# Nanobody changes against a bacterial integron gene cassette protein

The binder covers a mostly helical face of a bacterial integron gene cassette protein, along with a short strand beside it. Nonpolar side chains lie among arginines and lysines across this surface. All structures and binding effects described here are predicted by computation, and none has been measured in a laboratory.

Target sequence: MKDLLFVYVDVDDTLVEKTDEGDRPKPAVVRHVCELHKQGALLYCWSTGGEDHARATAQKLGIEGCFAGFLHKPHIFIDDQSAAEWPGFLHVRPDELQTFEDYRREVEKRAE

Starting nanobody: EVQLVESGGGLVQAGGSLRLSCVASGIHSDLDLVAWYRQPPGNERDWVATILDDEIHYADSVKGRFTVSRDNAKNTLYLQMNSLEPEDTATYYCWDMEEFIWGQGTLVTVSS

Numbering is sequential along each chain and follows no antibody scheme. In the starting design, the first lead, CDR1 residue L33 rests on target P27 and V30. CDR2 meets target C34 and G62 and forms salt bridges with R31 and K38. CDR3 runs along target D23 to P27 and reaches L61 and R31, while framework residues Y37 and W47 touch target K60 and G62. Every change below is in the binder, and each design is compared with the current lead.

## Design 1: L52V+E99K

L52V+E99K ranks better than the start and becomes the current lead. In CDR2, L52 packs against target C34, and the shorter, branched valine touches both C34 and R31, suggesting a closer fit to the helix. CDR3 position 99 only grazes target R24 with either charge. The gain comes despite binder E55 losing its salt bridge to target K38, and neither change can be credited alone.

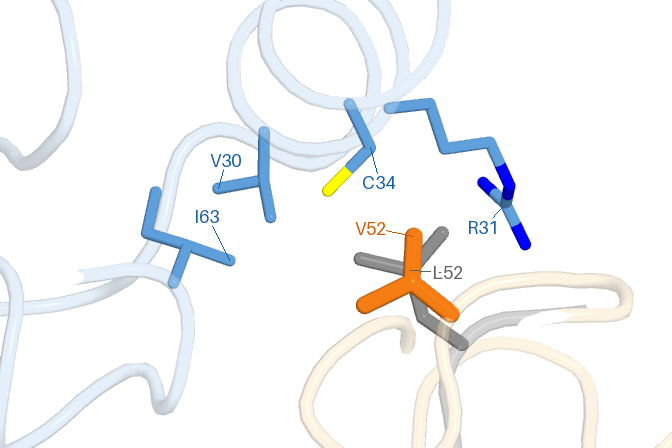
L52V beside target V30, R31, C34 and I63, with the old side chain gray, the new one orange and target residues blue. Dashes in these pictures mark polar contacts in a single prediction; some don't hold up in repeat predictions, and the text doesn't count them.

## Design 2: D32A+D53E+H57F

With D32A+D53E+H57F, predicted affinity is higher, and this design takes over as the current lead. CDR2 residue H57 hydrogen-bonds to the target's G62 backbone and lies against G62 and I63. Phenylalanine trades those contacts for C34 and C66, whose sulfur-bearing side chains plausibly suit a nonpolar ring. E53 keeps the aspartate's salt bridge to target R31, which CDR1 position 32 merely brushes before and after.

Binder T50 and W95 gain packing on target G62 and L61 respectively, while Y37 loses its packing on target K60. Better nonpolar contact may explain the result, though the three changes share the credit.

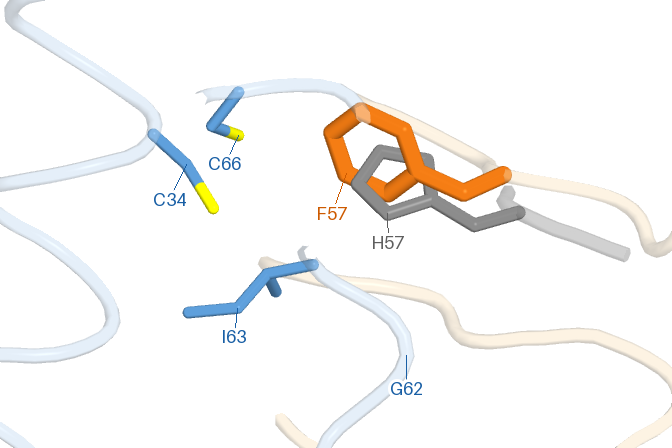
H57F among target C34, G62, I63 and C66.

## Design 3: E53D+D54R+K99R

E53D+D54R+K99R ranks about the same, so the current lead stays. Either acid at position 53 pairs with target R31, and either base at 99 hardly reaches target R24. In CDR2, arginine gives up the salt bridge from D54 to target K38, but neighboring E55 forms one instead, which may offset the loss.

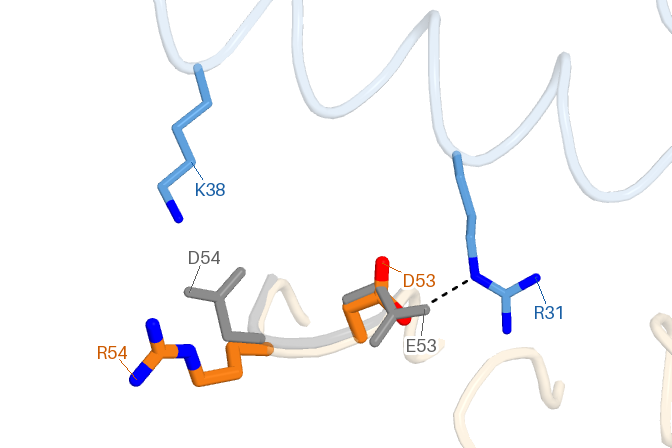
E53D and D54R with target R31 and K38.

## Design 4: T50F+W95V

Predicted binding is far weaker with T50F+W95V. CDR2 residue T50 hydrogen-bonds to the target's L61 backbone and packs on G62, while CDR3 residue W95 covers target P25 and L61. The variant docks differently, with F50 against target P27, V30 and R31 and V95 making no lasting contact. Losing both the hydroxyl and the broad indole probably undermines the original pose.

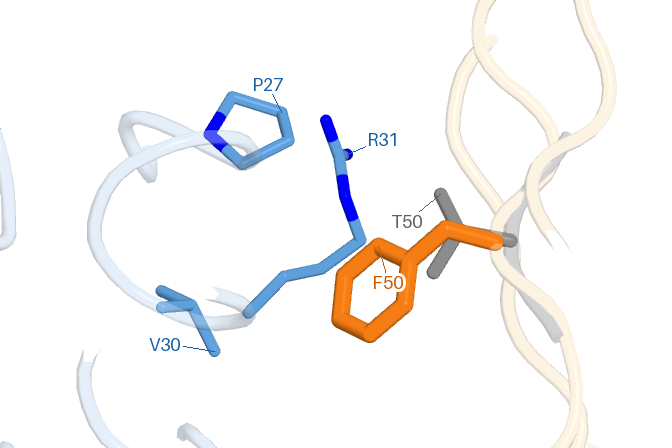
T50F near target P27, V30 and R31, with the earlier binder superimposed on the variant's pose.

## Design 5: T50G+D54F

T50G+D54F ranks far worse and has no reliable pose. Glycine removes the threonine side chain that meets target L61 and G62, and phenylalanine cannot pair with target K38 as D54 does. Since design 3 tolerates losing that aspartate, position 50 is the likelier cause, although a bulky ring at 54 may add to it.

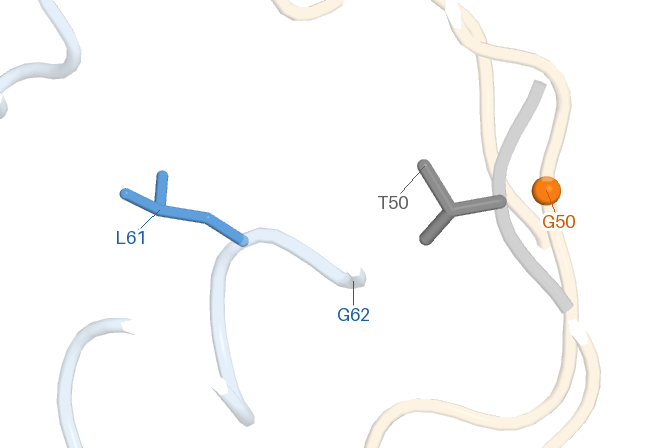
T50G beside target L61 and G62.

## Design 6: L33V+F100E

For L33V+F100E, predicted affinity is much lower, and the binder cannot be placed with confidence. Valine has less reach than the leucine that rests on target P27 and V30. In CDR3, F100 lies along target E21, D23, R24 and P25, so glutamate replaces a broad ring with a negative charge near two target acids. Either change could be costly.

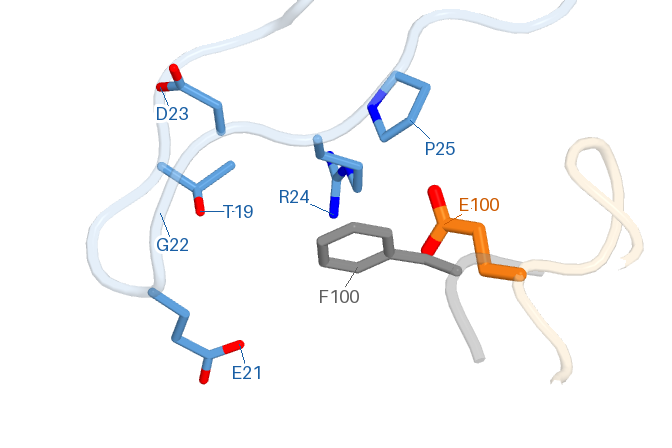
F100E by the target stretch from T19 to P25.

## Design 7: E98D+F100Y

Though both changes are conservative, E98D+F100Y ranks far worse. In CDR3, aspartate keeps the salt bridge from position 98 to target R31 but loses the glutamate's packing on P27. Tyrosine holds target R24 and P25 without E21 or D23, and binder M97 leaves target L61. Preserving charge and aromatic character seems insufficient when the packing slips.

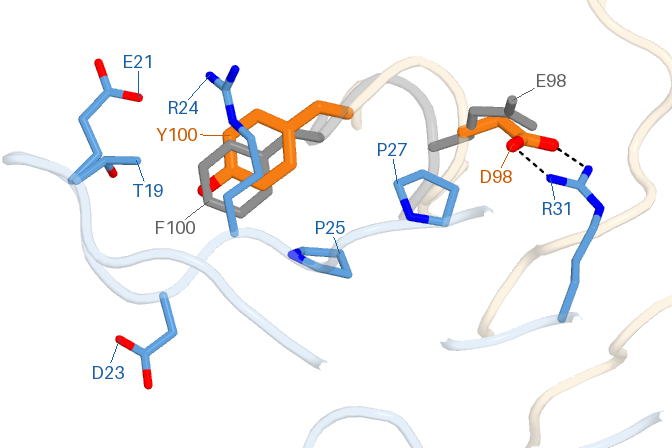
F100Y and E98D with target E21, D23, R24, P25, P27 and R31.

## Design 8: L33Y+E98F

L33Y+E98F makes predicted binding much weaker and leaves the pose uncertain. Both original residues touch target P27, so two larger rings may crowd the same spot. Phenylalanine also cannot reproduce the salt bridge between E98 and target R31.

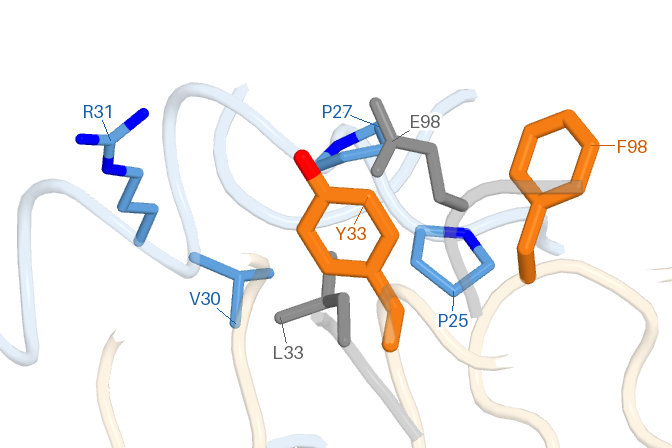
E98F and L33Y around target P25, P27, V30 and R31.

## Design 9: V52I+E55Q+F57G

The CDR2 combination V52I+E55Q+F57G has far lower predicted affinity. I52 still touches target R31 and C34, and Q55 still touches C34 and K38, but glycine abandons the ring's contacts with target C34 and C66. Binder T50 also lets go of target L61 and G62, and F100 of target D23, while M97 picks up target V30. The missing ring is the most plausible cause, though it is not tested alone.

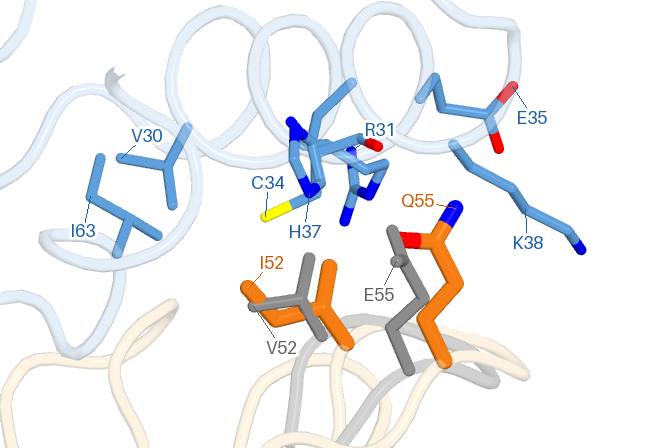
V52I and E55Q along target V30, R31, C34, E35, H37 and K38.

## Design 10: L33Y+F100M

L33Y+F100M ranks much worse, with no dependable binding arrangement. Tyrosine again adds bulk where leucine meets target P27 and V30. Methionine is nonpolar but lacks the flat face that F100 presents to the target strand, so greasiness alone may not satisfy these sites.

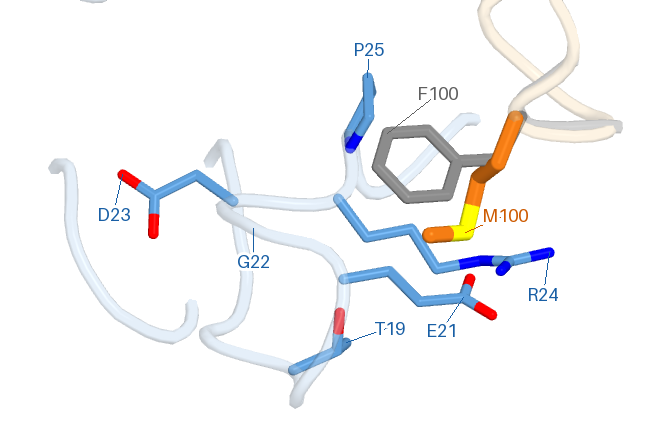
F100M near target T19 to P25, with the variant overlaid on the earlier design's pose.

## Design 11: L33D+D54L

Predicted affinity falls sharply with L33D+D54L, and no convincing pose emerges. Aspartate brings a charge to the nonpolar patch of target P27 and V30, where shedding its water would likely be expensive. Leucine at 54 removes the charge that pairs with target K38.

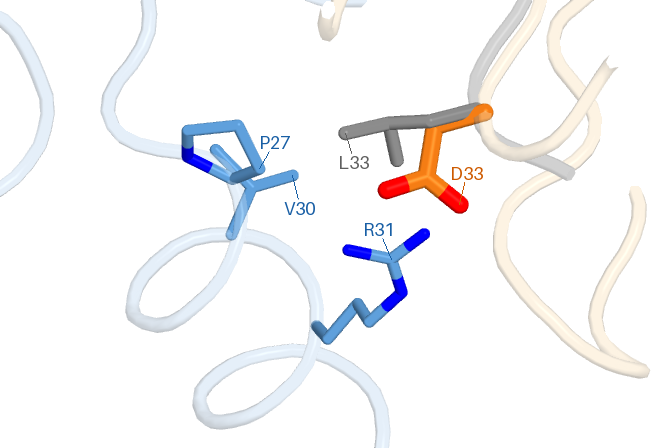
L33D near target P27, V30 and R31, with the variant overlaid on the earlier design's pose.

## Design 12: L33I+V52I+E53G

L33I+V52I+E53G gives far weaker predicted binding and an unresolved pose. The isoleucines stay nonpolar but alter the shapes offered to target P27 and V30 at position 33, and to R31 and C34 at 52. Glycine removes both the packing and the salt bridge between E53 and target R31, the clearest chemical loss of the three.

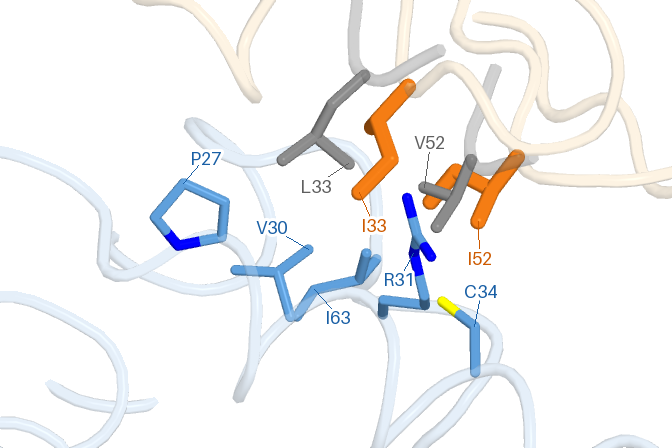
V52I and L33I with target P27, V30, R31, C34 and I63.

## Design 13: A32D+M97I+F100Q

A32D+M97I+F100Q ranks far worse. Position 32 stays marginal to target R31, although binder E53 stops packing on that arginine. In CDR3, M97 spans target P25 and L61, whereas the shorter isoleucine reaches only P25. Glutamine retains just target R24 from the phenylalanine's contacts, so thinner CDR3 packing probably accounts for much of the decline.

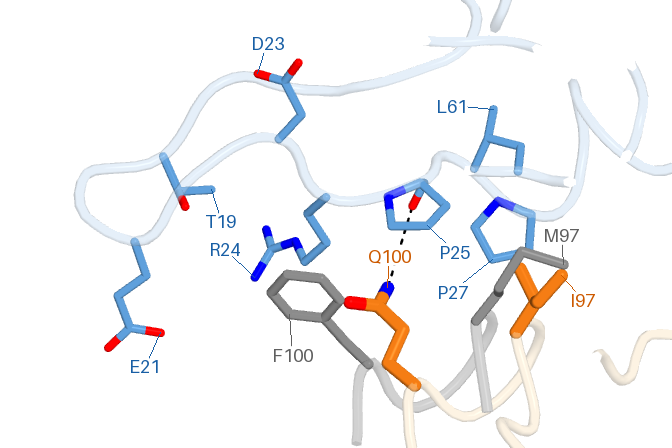
F100Q and M97I with target E21, D23, R24, P25, P27 and L61.

## Design 14: E53F+K99R

With E53F+K99R, predicted affinity is much lower. Phenylalanine lies against target R31 and E35 but forms no salt bridge, and R99 loses its faint contact with target R24. Binder T50 loses its hydrogen bond to target L61, while V52 and E55 stop packing on target R31 and K38 respectively. K99R also appears in design 3, which holds level with the current lead, so suspicion falls on replacing the acid at 53.

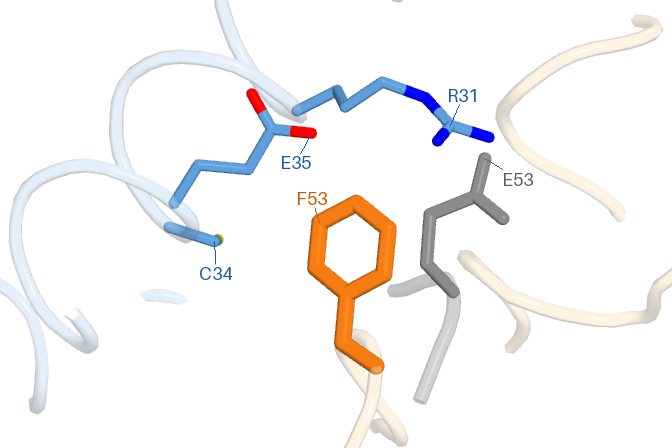
E53F next to target R31, C34 and E35.

## Design 15: D54A+F100D

Predicted binding is weaker with D54A+F100D. Alanine drops the salt bridge to target K38, and aspartate touches only R24 of the target stretch that F100 covers. Both losses could contribute. The contacts do not explain why this decline is milder than in the other designs that replace F100.

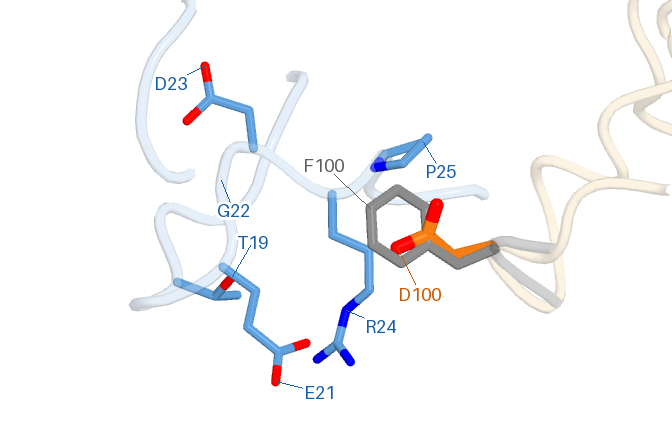
F100D alongside target T19 to P25.

## Design 16: V52I+E53M+F100H

V52I+E53M+F100H ranks far worse, and its placement on the target is unreliable. Isoleucine adds bulk by target R31 and C34, and methionine offers length like that of E53 without a charge for R31. Histidine presents a smaller, more polar ring to the target strand. Their separate effects cannot be untangled.

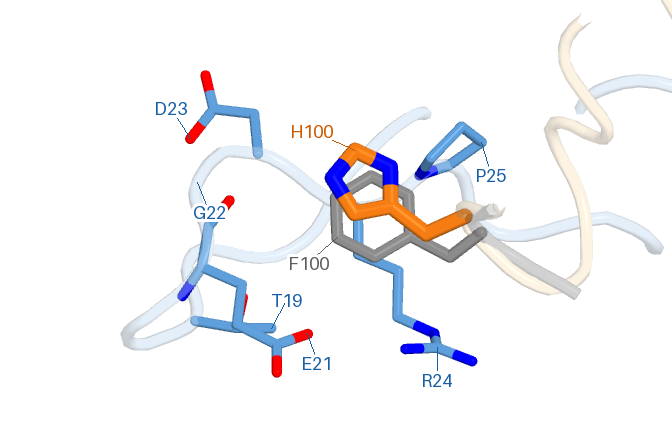
F100H near target T19 to P25, with the variant overlaid on the earlier design's pose.

## Design 17: T50P+M97F

T50P+M97F lowers predicted affinity greatly and yields no trustworthy pose. Proline lacks the hydroxyl that threonine can offer the target's L61 backbone, and it may distort the binder's own strand. A rigid phenylalanine may also fit less readily between target P25 and L61 than flexible methionine does.

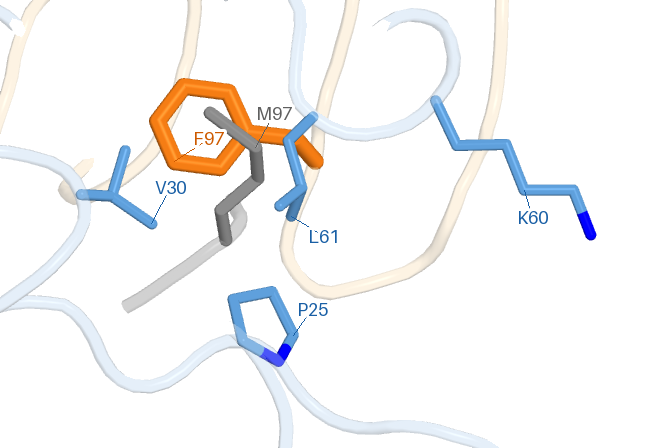
M97F among target P25, V30, K60 and L61.

## Design 18: E55K+F57Y+F100W

Predicted binding is much weaker for E55K+F57Y+F100W. Lysine loses the contacts of E55 with target C34 and K38, perhaps through repulsion from K38. Tyrosine preserves the packing of F57 on target C34 and C66. Tryptophan, despite its size, touches only target R24, so the lost contacts point toward positions 55 and 100.

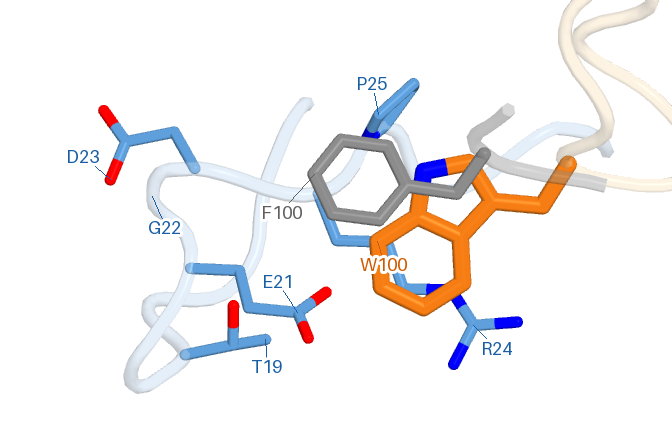
F100W next to target T19 to P25.

## The best design

Design 2 is the best overall, carrying L52V+E99K and D32A+D53E+H57F. It ranks far better than the start, and its interface is predicted with confidence.

Final nanobody: EVQLVESGGGLVQAGGSLRLSCVASGIHSDLALVAWYRQPPGNERDWVATIVEDEIFYADSVKGRFTVSRDNAKNTLYLQMNSLEPEDTATYYCWDMEKFIWGQGTLVTVSS

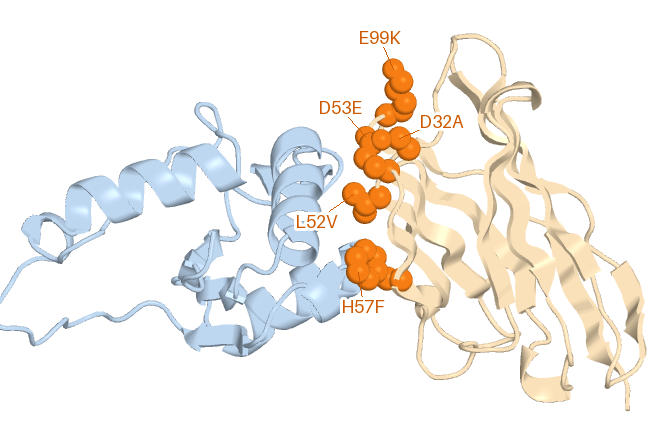
The whole final complex, with the target pale blue, the binder pale orange and side chains that differ from the start shown as orange spheres.

## What this target wants from a binder

The predictions favor closely fitted nonpolar side chains, though every design combines changes and single-position preferences remain inferences. These are binder L33 on target P27 and V30, V52 on target R31 and C34, F57 on target C34 and C66, W95 and M97 on target P25 and L61, and F100 along the target's loop and strand from E21 to P25. Every design that replaces L33 or F100 ranks worse, even with a close chemical relative.

Among polar contacts, the predictions favor threonine at 50 for the target's L61 backbone, with framework Y37 and W47 remaining at target K60 and G62. Target R31 is best served by an acid at 53 and a glutamate at 98, which also reaches target P27. Target K38 appears able to take its acidic partner from either 54 or 55, and binder positions 32 and 99 make little contact.

The changes to avoid, on these predictions, are those that remove the acids facing target R31, put a charge on the P27 and V30 patch, strip the ring from binder position 57, or reshape the side chains at 33, 50, 95, 97 and 100.